# A nanobody against bacterial aspartate racemase

A tyrosine projects from a helix of the target, a bacterial aspartate racemase, and the nanobody gathers framework and loop side chains around its ring. Nearby, the binder's CDR3 runs along a target loop. Every structure, gain, loss and tie described here is a computational estimate, not a measurement.

Target sequence: MKTIGLLGTAFTMEQAFYKGRLADRYGLDVIVPDAADRRQVHDIIYNELCLGKVAPESKAAYLKIVDQLRQRGAEGVILGCTEIGLLIDGSDTAVPLFDTARIHAAKAVDRALSAKVDA

Starting nanobody: QVQLVESGGGLVQAGDSLRLSCAASGRSFEDYEMGWFRQAPGKERERVASIMPSGGSADYADSVKGRFTISRDNAKRTLYLQMNTLKPEDTAVYYCAAESEFGSFYWGQGTQVTVSS

Co-folded model of the target and the binder:
């Protein structure tokens, strides 16, 4: 897997640390939606998903964005916010989805490596 | 996890200002995207403002733009909401929230703000 999409809050999608770490550690090219779509992803998390709201229109918007990432070469999409899993899952798309729990383990390893280097 | 405790709520008159604080305990405050939410009587909880871990970028609901300012002091592990020109419509329980970079939201217990006309 060489190109992977990332969805999350605006901070998550735009944080150079997050994207750079995946590229360096796993040989992955991380892509995110364009600015307008990043805003929509972010707003749905903050206005709906973190509050437990699941709307069909928001699901359709997320699936369209996932397909646009696939069209740009993404072979899978990381769901960088646990609440996105309330809205979409693997039954909704042929694009592989990787939830936060799988990334959380990789993040923990990177933090441990960073702490050892710093010490 | 992080534990979040809001303070600074109270009863004020329309036009007044209030400053809410949210003290965070636990790990790595500087890694958390944070925000203020509110729930008015009979309404669903809604986003008021959010701020990046660095404090450099903030986002606001349209209903509060120009009146409210979110800020954070990472050294003091405290999130703030400066609320100016308060209106009766701002009456709500205000909640502090933090989102970890791994995607779970953590919530405070809330502080009541009541704005009488």
């Amino acid at each position: 897997m060489k190109t992977i999409g990332l969805l999350g809050t605006a901070f998550t999608m735009e944080q150079a640390f997050y994207k750079g770490r995946l590229a360096d550690r796993y040989g992955l090219d991380v892509i995110v939606p364009d600015a307008a779509d990043r805003r929509q992803v972010h707003d749905i998390i903050y206005n709906e998903l973190c509050l437990g709201k699941v709307a069909p229109e928001s699901k359709a918007a997320y699936l369209k964005i996932v397909d646009q990432l696939r069209q740009r070469g993404a072979e899978g999409v990381i769901l960088g916010c646990t609440e996105i899993g309330l809205l979409i899952d693997g039954s909704d798309t042929a694009v592989p989805l990787f939830d936060t729990a799988r990334i959380h383990a990789a993040k923990a390893v990177d933090r441990a490596l960073s702490a050892k280097v710093d010490a | 996890q992080v534990q979040l405790v809001e303070s600074g709520g109270g009863l004020v008159q329309a036009g007044d200002s209030l400053r809410l604080s949210c003290a965070a305990s636990g790990r790595s405050f500087e890694d958390y995207e944070m925000g203020w939410f509110r729930q008015a009587p009979g309404k669903e909880r809604e986003r008021v403002a959010s701020i990046m871990p660095s404090g450099g970028s903030a986002d606001y609901a349209d209903s509060v733009k120009g009146r409210f300012t979110i800020s954070r002091d990472n050294a003091k592990r405290t999130l703030y909401l400066q609320m100016n020109t308060l209106k009766p419509e701002d009456t709500a329980v205000y909640y502090c929230a933090a989102e970890s970079e791994f995607g779970s939201f953590y919530w405070g217990q809330g502080t009541q703000v009541t704005v009488s006309s």

Numbering is sequential along each chain, with no antibody scheme applied. Each round makes its substitutions in the binder, starting from the best design so far.

## CDR1 and the target's Tyr46

In round 1, aspartate in place of Glu33 is predicted to compromise binding. The glutamate hydrogen-bonds to the target's Thr9 and Tyr46 and lies against Phe11, whereas the variant cannot be placed reliably. Aspartate keeps the charge but is a carbon shorter, so reach probably matters. Glu33 stays.

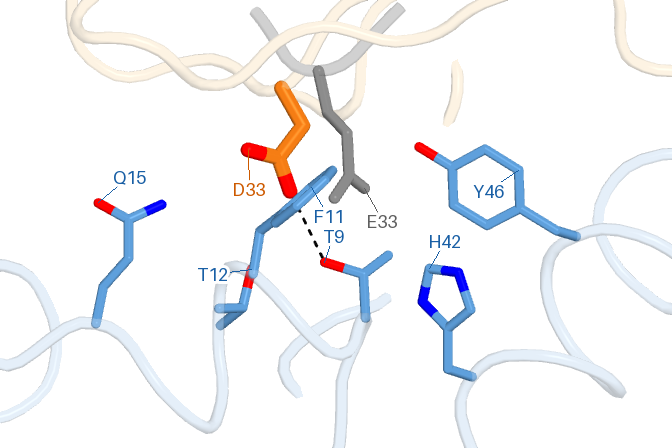
Aspartate in place of Glu33 near the target's Thr9, Phe11 and Tyr46, with the old side chain gray, the new one orange and target residues blue. Each close-up shows one of several predicted models, with close polar atoms joined by dashes; the text counts only contacts that most of the models share.

## CDR3 and the target's Gly80 to Glu83 stretch

Round 2 puts valine in place of Gly103 and aspartate in place of Ser104, and the computed outcome is negative for binding. Gly103 makes a main-chain hydrogen bond with the target's Thr82, while Ser104 only grazes Thr82 and Glu83. The variant has no dependable pose. Valine may crowd the backbone, or aspartate may repel Glu83, and neither is kept.

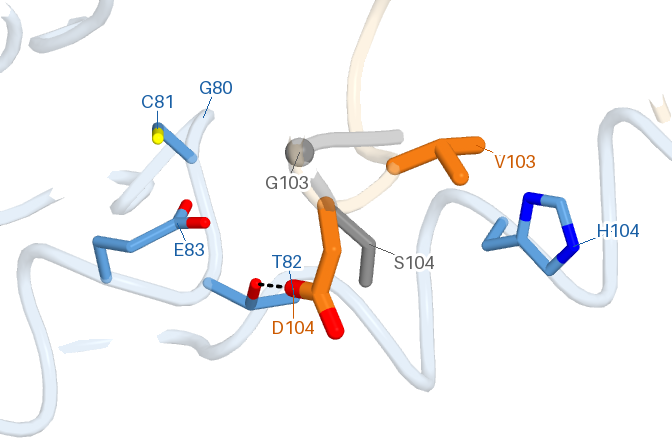
Valine in place of Gly103 and aspartate in place of Ser104, beside the target's Thr82 and Glu83.

Threonine in place of Ser50 with arginine in place of Phe105, round 3, is expected to leave the complex about as strong. Threonine touches the target's Tyr46 as serine does. Arginine gives up the ring's contacts with the target's Ile45 and Tyr46, keeps Cys50 and forms a salt bridge with Glu83, perhaps an even trade. The pair is set aside.

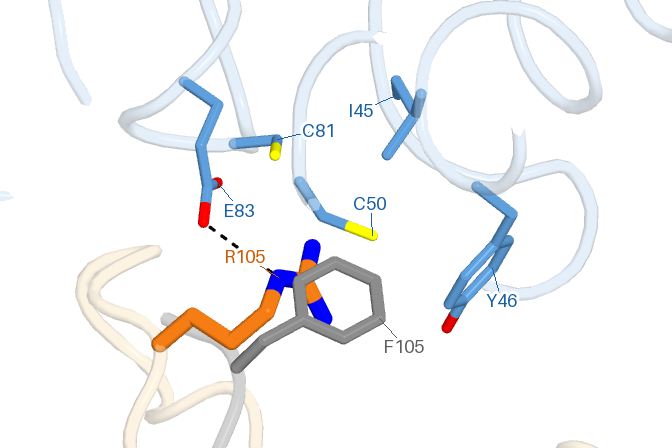
Arginine in place of Phe105, among the target's Ile45, Tyr46, Cys50 and Glu83.

For serine in place of Gly103, in round 4, the modelled result is a gain over the best design so far. The main-chain bond with the target's Thr82 survives, joined by further hydrogen bonding to that residue. The binder's Glu101 now meets the target's Thr12, and its Phe102 pairs backbones with Gly80, suggesting that serine settles the whole loop. It is carried forward.

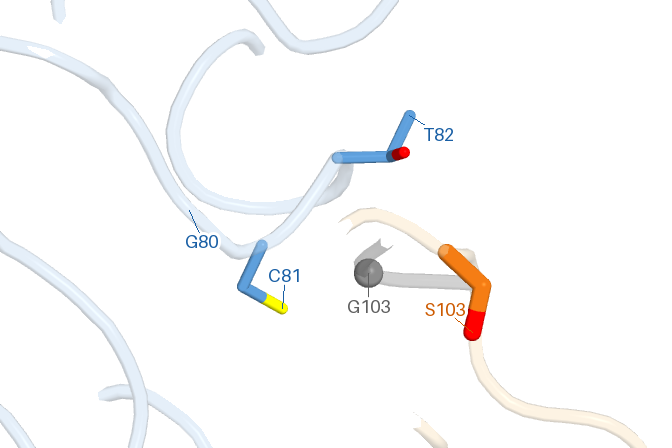
Serine in place of Gly103, beside the target's Gly80, Cys81 and Thr82.

In round 5, alanine in place of Ser100 with tyrosine in place of Phe102 appears to boost predicted binding. Neither residue at binder position 100 holds a steady contact. Tyrosine keeps the main-chain bond with the target's Gly80 and exchanges Thr100 for Thr12 and Ile103, although the binder's Ser103 loses its added bond. The ring's new seating is a plausible cause, but alanine could also shape the loop. Both are kept.

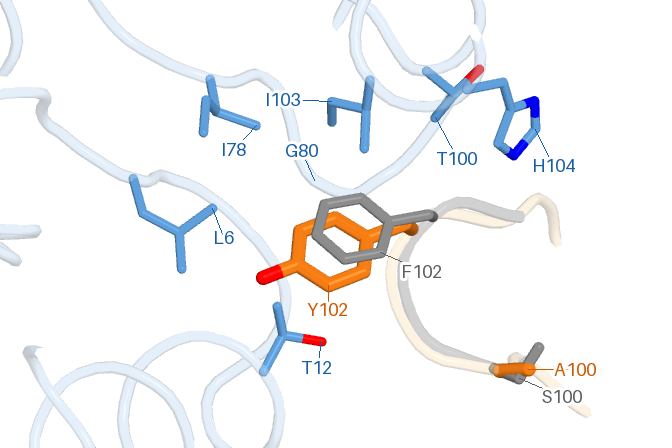
Tyrosine in place of Phe102 and alanine in place of Ser100, with the target's Thr12, Gly80, Thr100 and Ile103.

Round 6, alanine in place of Ser103, computes as negative for binding. Serine's main-chain bond with the target's Thr82 gives way to glancing contact from Gly80 to Glu83. Alanine lacks only the hydroxyl, which may help position the backbone, though glycine makes that bond without one. Serine stays.

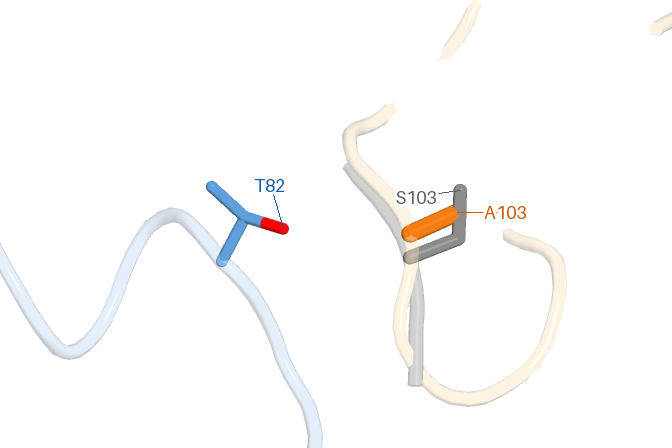
Alanine in place of Ser103, next to the target's Thr82.

Asparagine in place of Tyr102, round 7, is expected to weaken the complex. Tyrosine's packing and its bond with the target's Gly80 disappear, leaving asparagine brushing Thr82 and Ala101. The binder's Glu101 also leaves the target's Phe11 and Thr12, so the ring seems to support its neighbor. Tyrosine is retained.

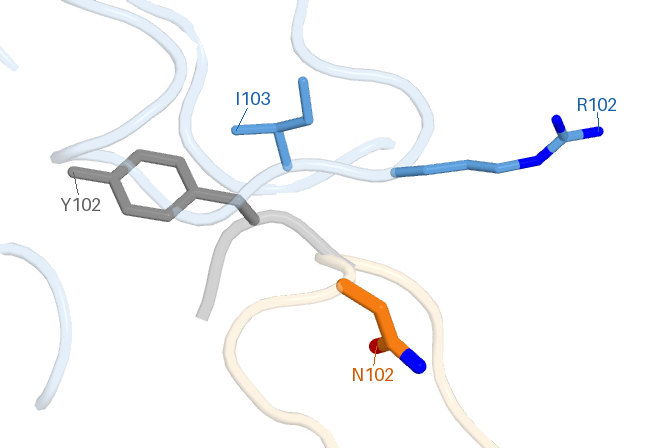
Asparagine in place of Tyr102 near the target's Arg102 and Ile103, with the old binder laid onto the new pose.

With histidine in place of Glu101, round 8 gives predicted parity with the best design so far. Histidine rests on the target's Phe11 and Thr12 as glutamate does, and adds a hydrogen bond to Thr12. Elsewhere, the binder's Ser103 regains its added bond and Glu99 reaches the target's Thr9, but the binder's Arg47 and Tyr102 let go of Asn47 and Ile103 respectively. These shifts may cancel, and histidine is not adopted.

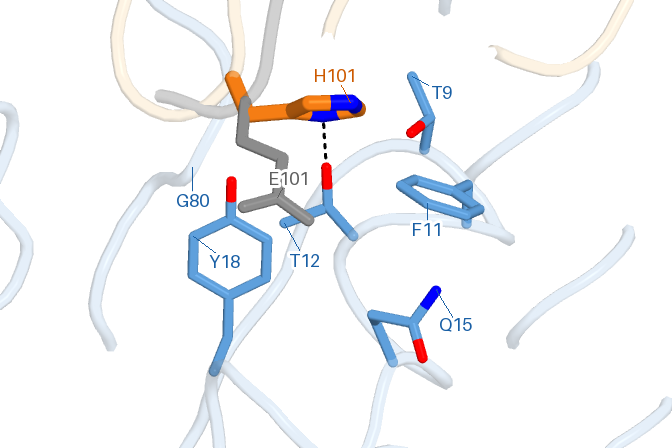
Histidine in place of Glu101, against the target's Phe11 and Thr12.

## CDR2, CDR3 and the helical face

In round 9, serine in place of Pro53 with glutamate in place of Phe105 is predicted to compromise binding severely. Proline lies against the target's Phe11, while phenylalanine covers Ile45, Tyr46, Cys50 and Cys81 and makes a backbone hydrogen bond to Glu83. No reliable pose emerges for the variant. Both substitutions remove nonpolar surface and one puts an acid near Glu83, so the blame cannot be divided. Both are dropped.

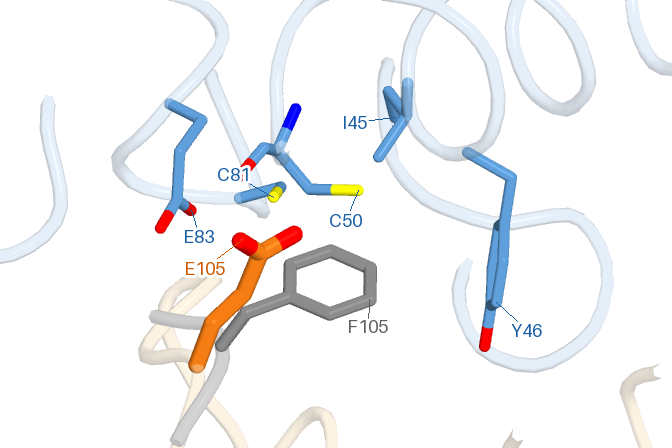
Glutamate in place of Phe105, laid onto the earlier design's pose by the target's Ile45, Tyr46, Cys50 and Glu83.

Round 10 tries serine in place of Tyr102, and the computed outcome is strongly negative. Serine keeps the main-chain bond with the target's Gly80 and touches Thr100, but loses Thr12 and Ile103, while the binder's Glu101 slips off Phe11. Evidently the backbone bond and a hydroxyl cannot stand in for the ring, which stays.

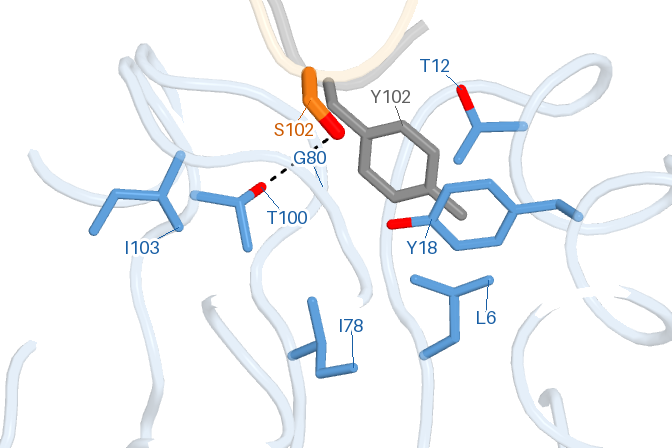
Serine in place of Tyr102, with the target's Thr12, Gly80, Thr100 and Ile103.

Proline in place of Glu101, round 11, is expected to strengthen the complex. It touches the same target residues, Phe11 and Thr12, and the binder's Ser103 recovers its added bond to Thr82. Histidine restores that bond too without a gain, so the benefit more likely comes from proline stiffening the loop or offering a compact nonpolar face. Proline is carried forward.

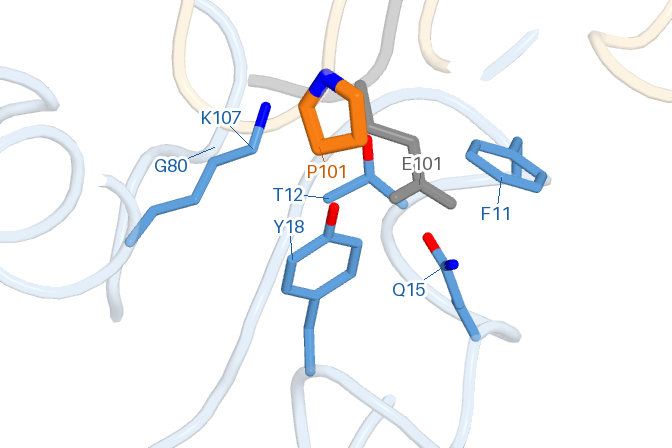
Proline in place of Glu101, against the target's Phe11 and Thr12.

For leucine in place of Phe105, round 12, the modelled result is a large loss. The ring spans the target's Ile45, Tyr46, Cys50, Cys81 and Glu83, whereas the leucine variant finds no trustworthy pose. Hydrophobicity alone seems insufficient: a long or flat side chain may be needed, which would also fit arginine's tolerance in round 3. Phenylalanine stays.

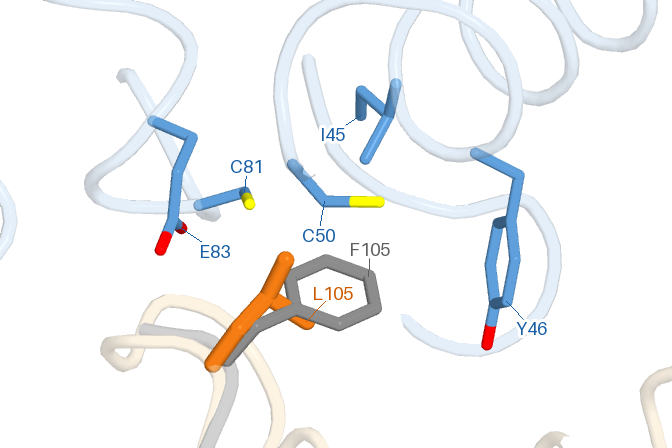
Leucine in place of Phe105, laid onto the earlier design's pose among the target's Ile45, Tyr46, Cys50 and Cys81.

In round 13, glutamine in place of Asp59 appears neutral for predicted binding. A salt bridge with the target's Arg39 is exchanged for a hydrogen bond to His42, suggesting that this edge accepts either polar partner. Aspartate is kept.

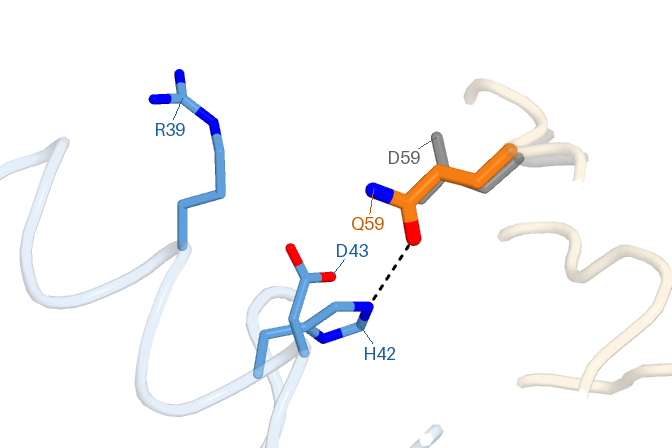
Glutamine in place of Asp59, near the target's Arg39, His42 and Asp43.

## Around the target's Thr9, Phe11 and Thr12

Round 14, isoleucine in place of Glu33, computes as strongly negative for binding. Isoleucine holds contact with the target's Phe11 but cannot hydrogen-bond to Thr9 or Tyr46, and the binder's Arg47 loses its salt bridge with Asp43. Those target hydroxyls probably need a polar partner, and glutamate remains.

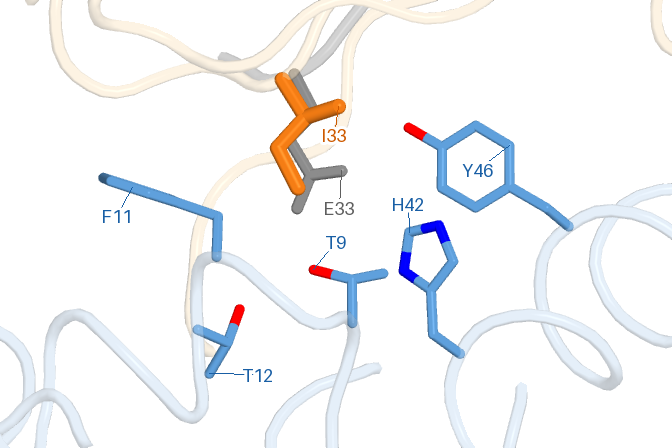
Isoleucine in place of Glu33, by the target's Thr9, Phe11 and Tyr46.

Proline in place of Ser103, round 15, is expected to weaken the complex greatly. Hydrogen bonding with the target's Thr82 dwindles to a faint touch. The binder's Pro101 and Tyr102 both leave Thr12, and Pro101 also leaves Phe11, although Glu99 reaches Thr9. Proline has no amide hydrogen and restricts the backbone, either of which could unseat the loop. Serine stays.

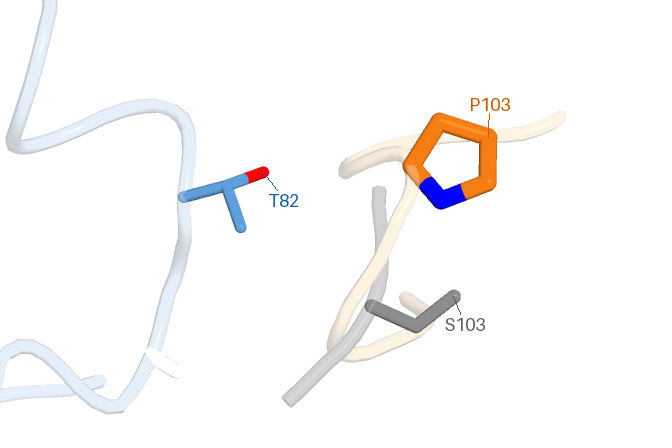
Proline in place of Ser103 near the target's Thr82, with the old binder laid onto the new pose.

With proline in place of Glu33, round 16 gives a predicted loss. Proline keeps only the contact with the target's Phe11, and the binder's Glu99 takes over the hydrogen bonds to Thr9 and Tyr46. That may explain a milder loss than with isoleucine, but the binder's Pro101 and Tyr102 again come away from Thr12. Glutamate is retained.

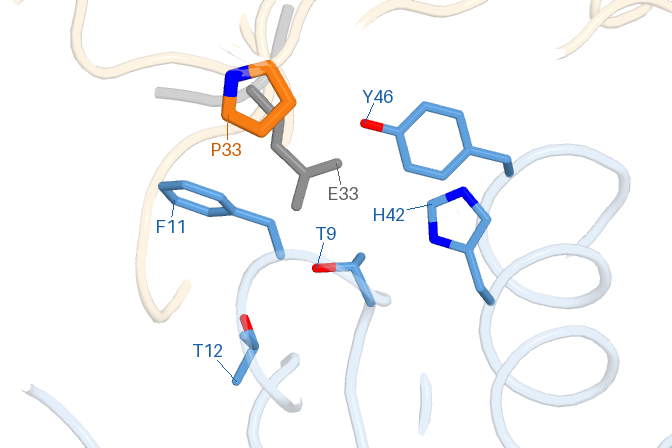
Proline in place of Glu33, by the target's Thr9, Phe11 and Tyr46.

In round 17, threonine in place of both Asp59 and Tyr102 is predicted to compromise binding badly. The salt bridge with the target's Arg39 goes unreplaced. Tyrosine by now lies against the target's Leu6, Thr12, Tyr18, Ile78 and Gly80, whereas threonine only bonds to Gly80 and touches Thr100, and the binder's Ser103 loses its added bond. Losing the ring could suffice, as in round 10, though Thr59 is not tested alone. Neither is kept.

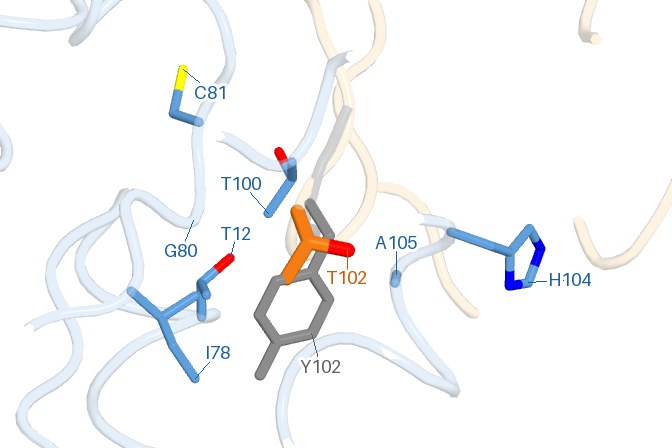
Threonine in place of Tyr102, with the target's Thr12, Ile78, Gly80 and Thr100.

## The whole interface

The best design overall comes from round 11 and carries Ala100, Pro101, Tyr102 and Ser103. It is predicted to bind far better than the start, with a confidently modelled interface.

Final nanobody: QVQLVESGGGLVQAGDSLRLSCAASGRSFEDYEMGWFRQAPGKERERVASIMPSGGSADYADSVKGRFTISRDNAKRTLYLQMNTLKPEDTAVYYCAAEAPYSSFYWGQGTQVTVSS

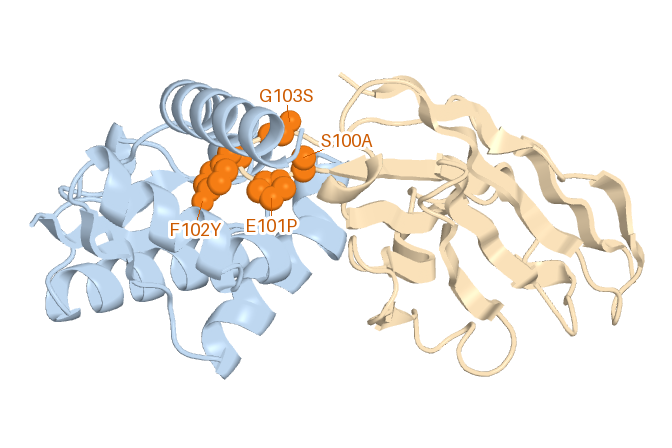
The final complex, with the target pale blue, the binder pale orange and side chains that differ from the start as orange spheres.

The predictions favor a CDR3 that pairs its backbone with the target's Gly80 and Thr82. That means proline at binder position 101 against the target's Phe11 and Thr12, an aromatic at 102, here a tyrosine reaching Leu6, Tyr18 and Ile78, and serine at 103. They also favor glutamate at binder position 33 for the target's Thr9 and Tyr46, and phenylalanine at 105 over Ile45, Tyr46 and Cys50. The binder's Phe37, Arg45 and Trp107 cover the target's Leu51, and its Glu44 and Arg47 pair with Lys53 and Asp43, though none of these framework residues is varied. Binder position 59 accepts aspartate or glutamine.

The computed losses argue against shorter or nonpolar side chains at binder position 33, small polar ones at 102, alanine or proline at 103, and leucine at 105.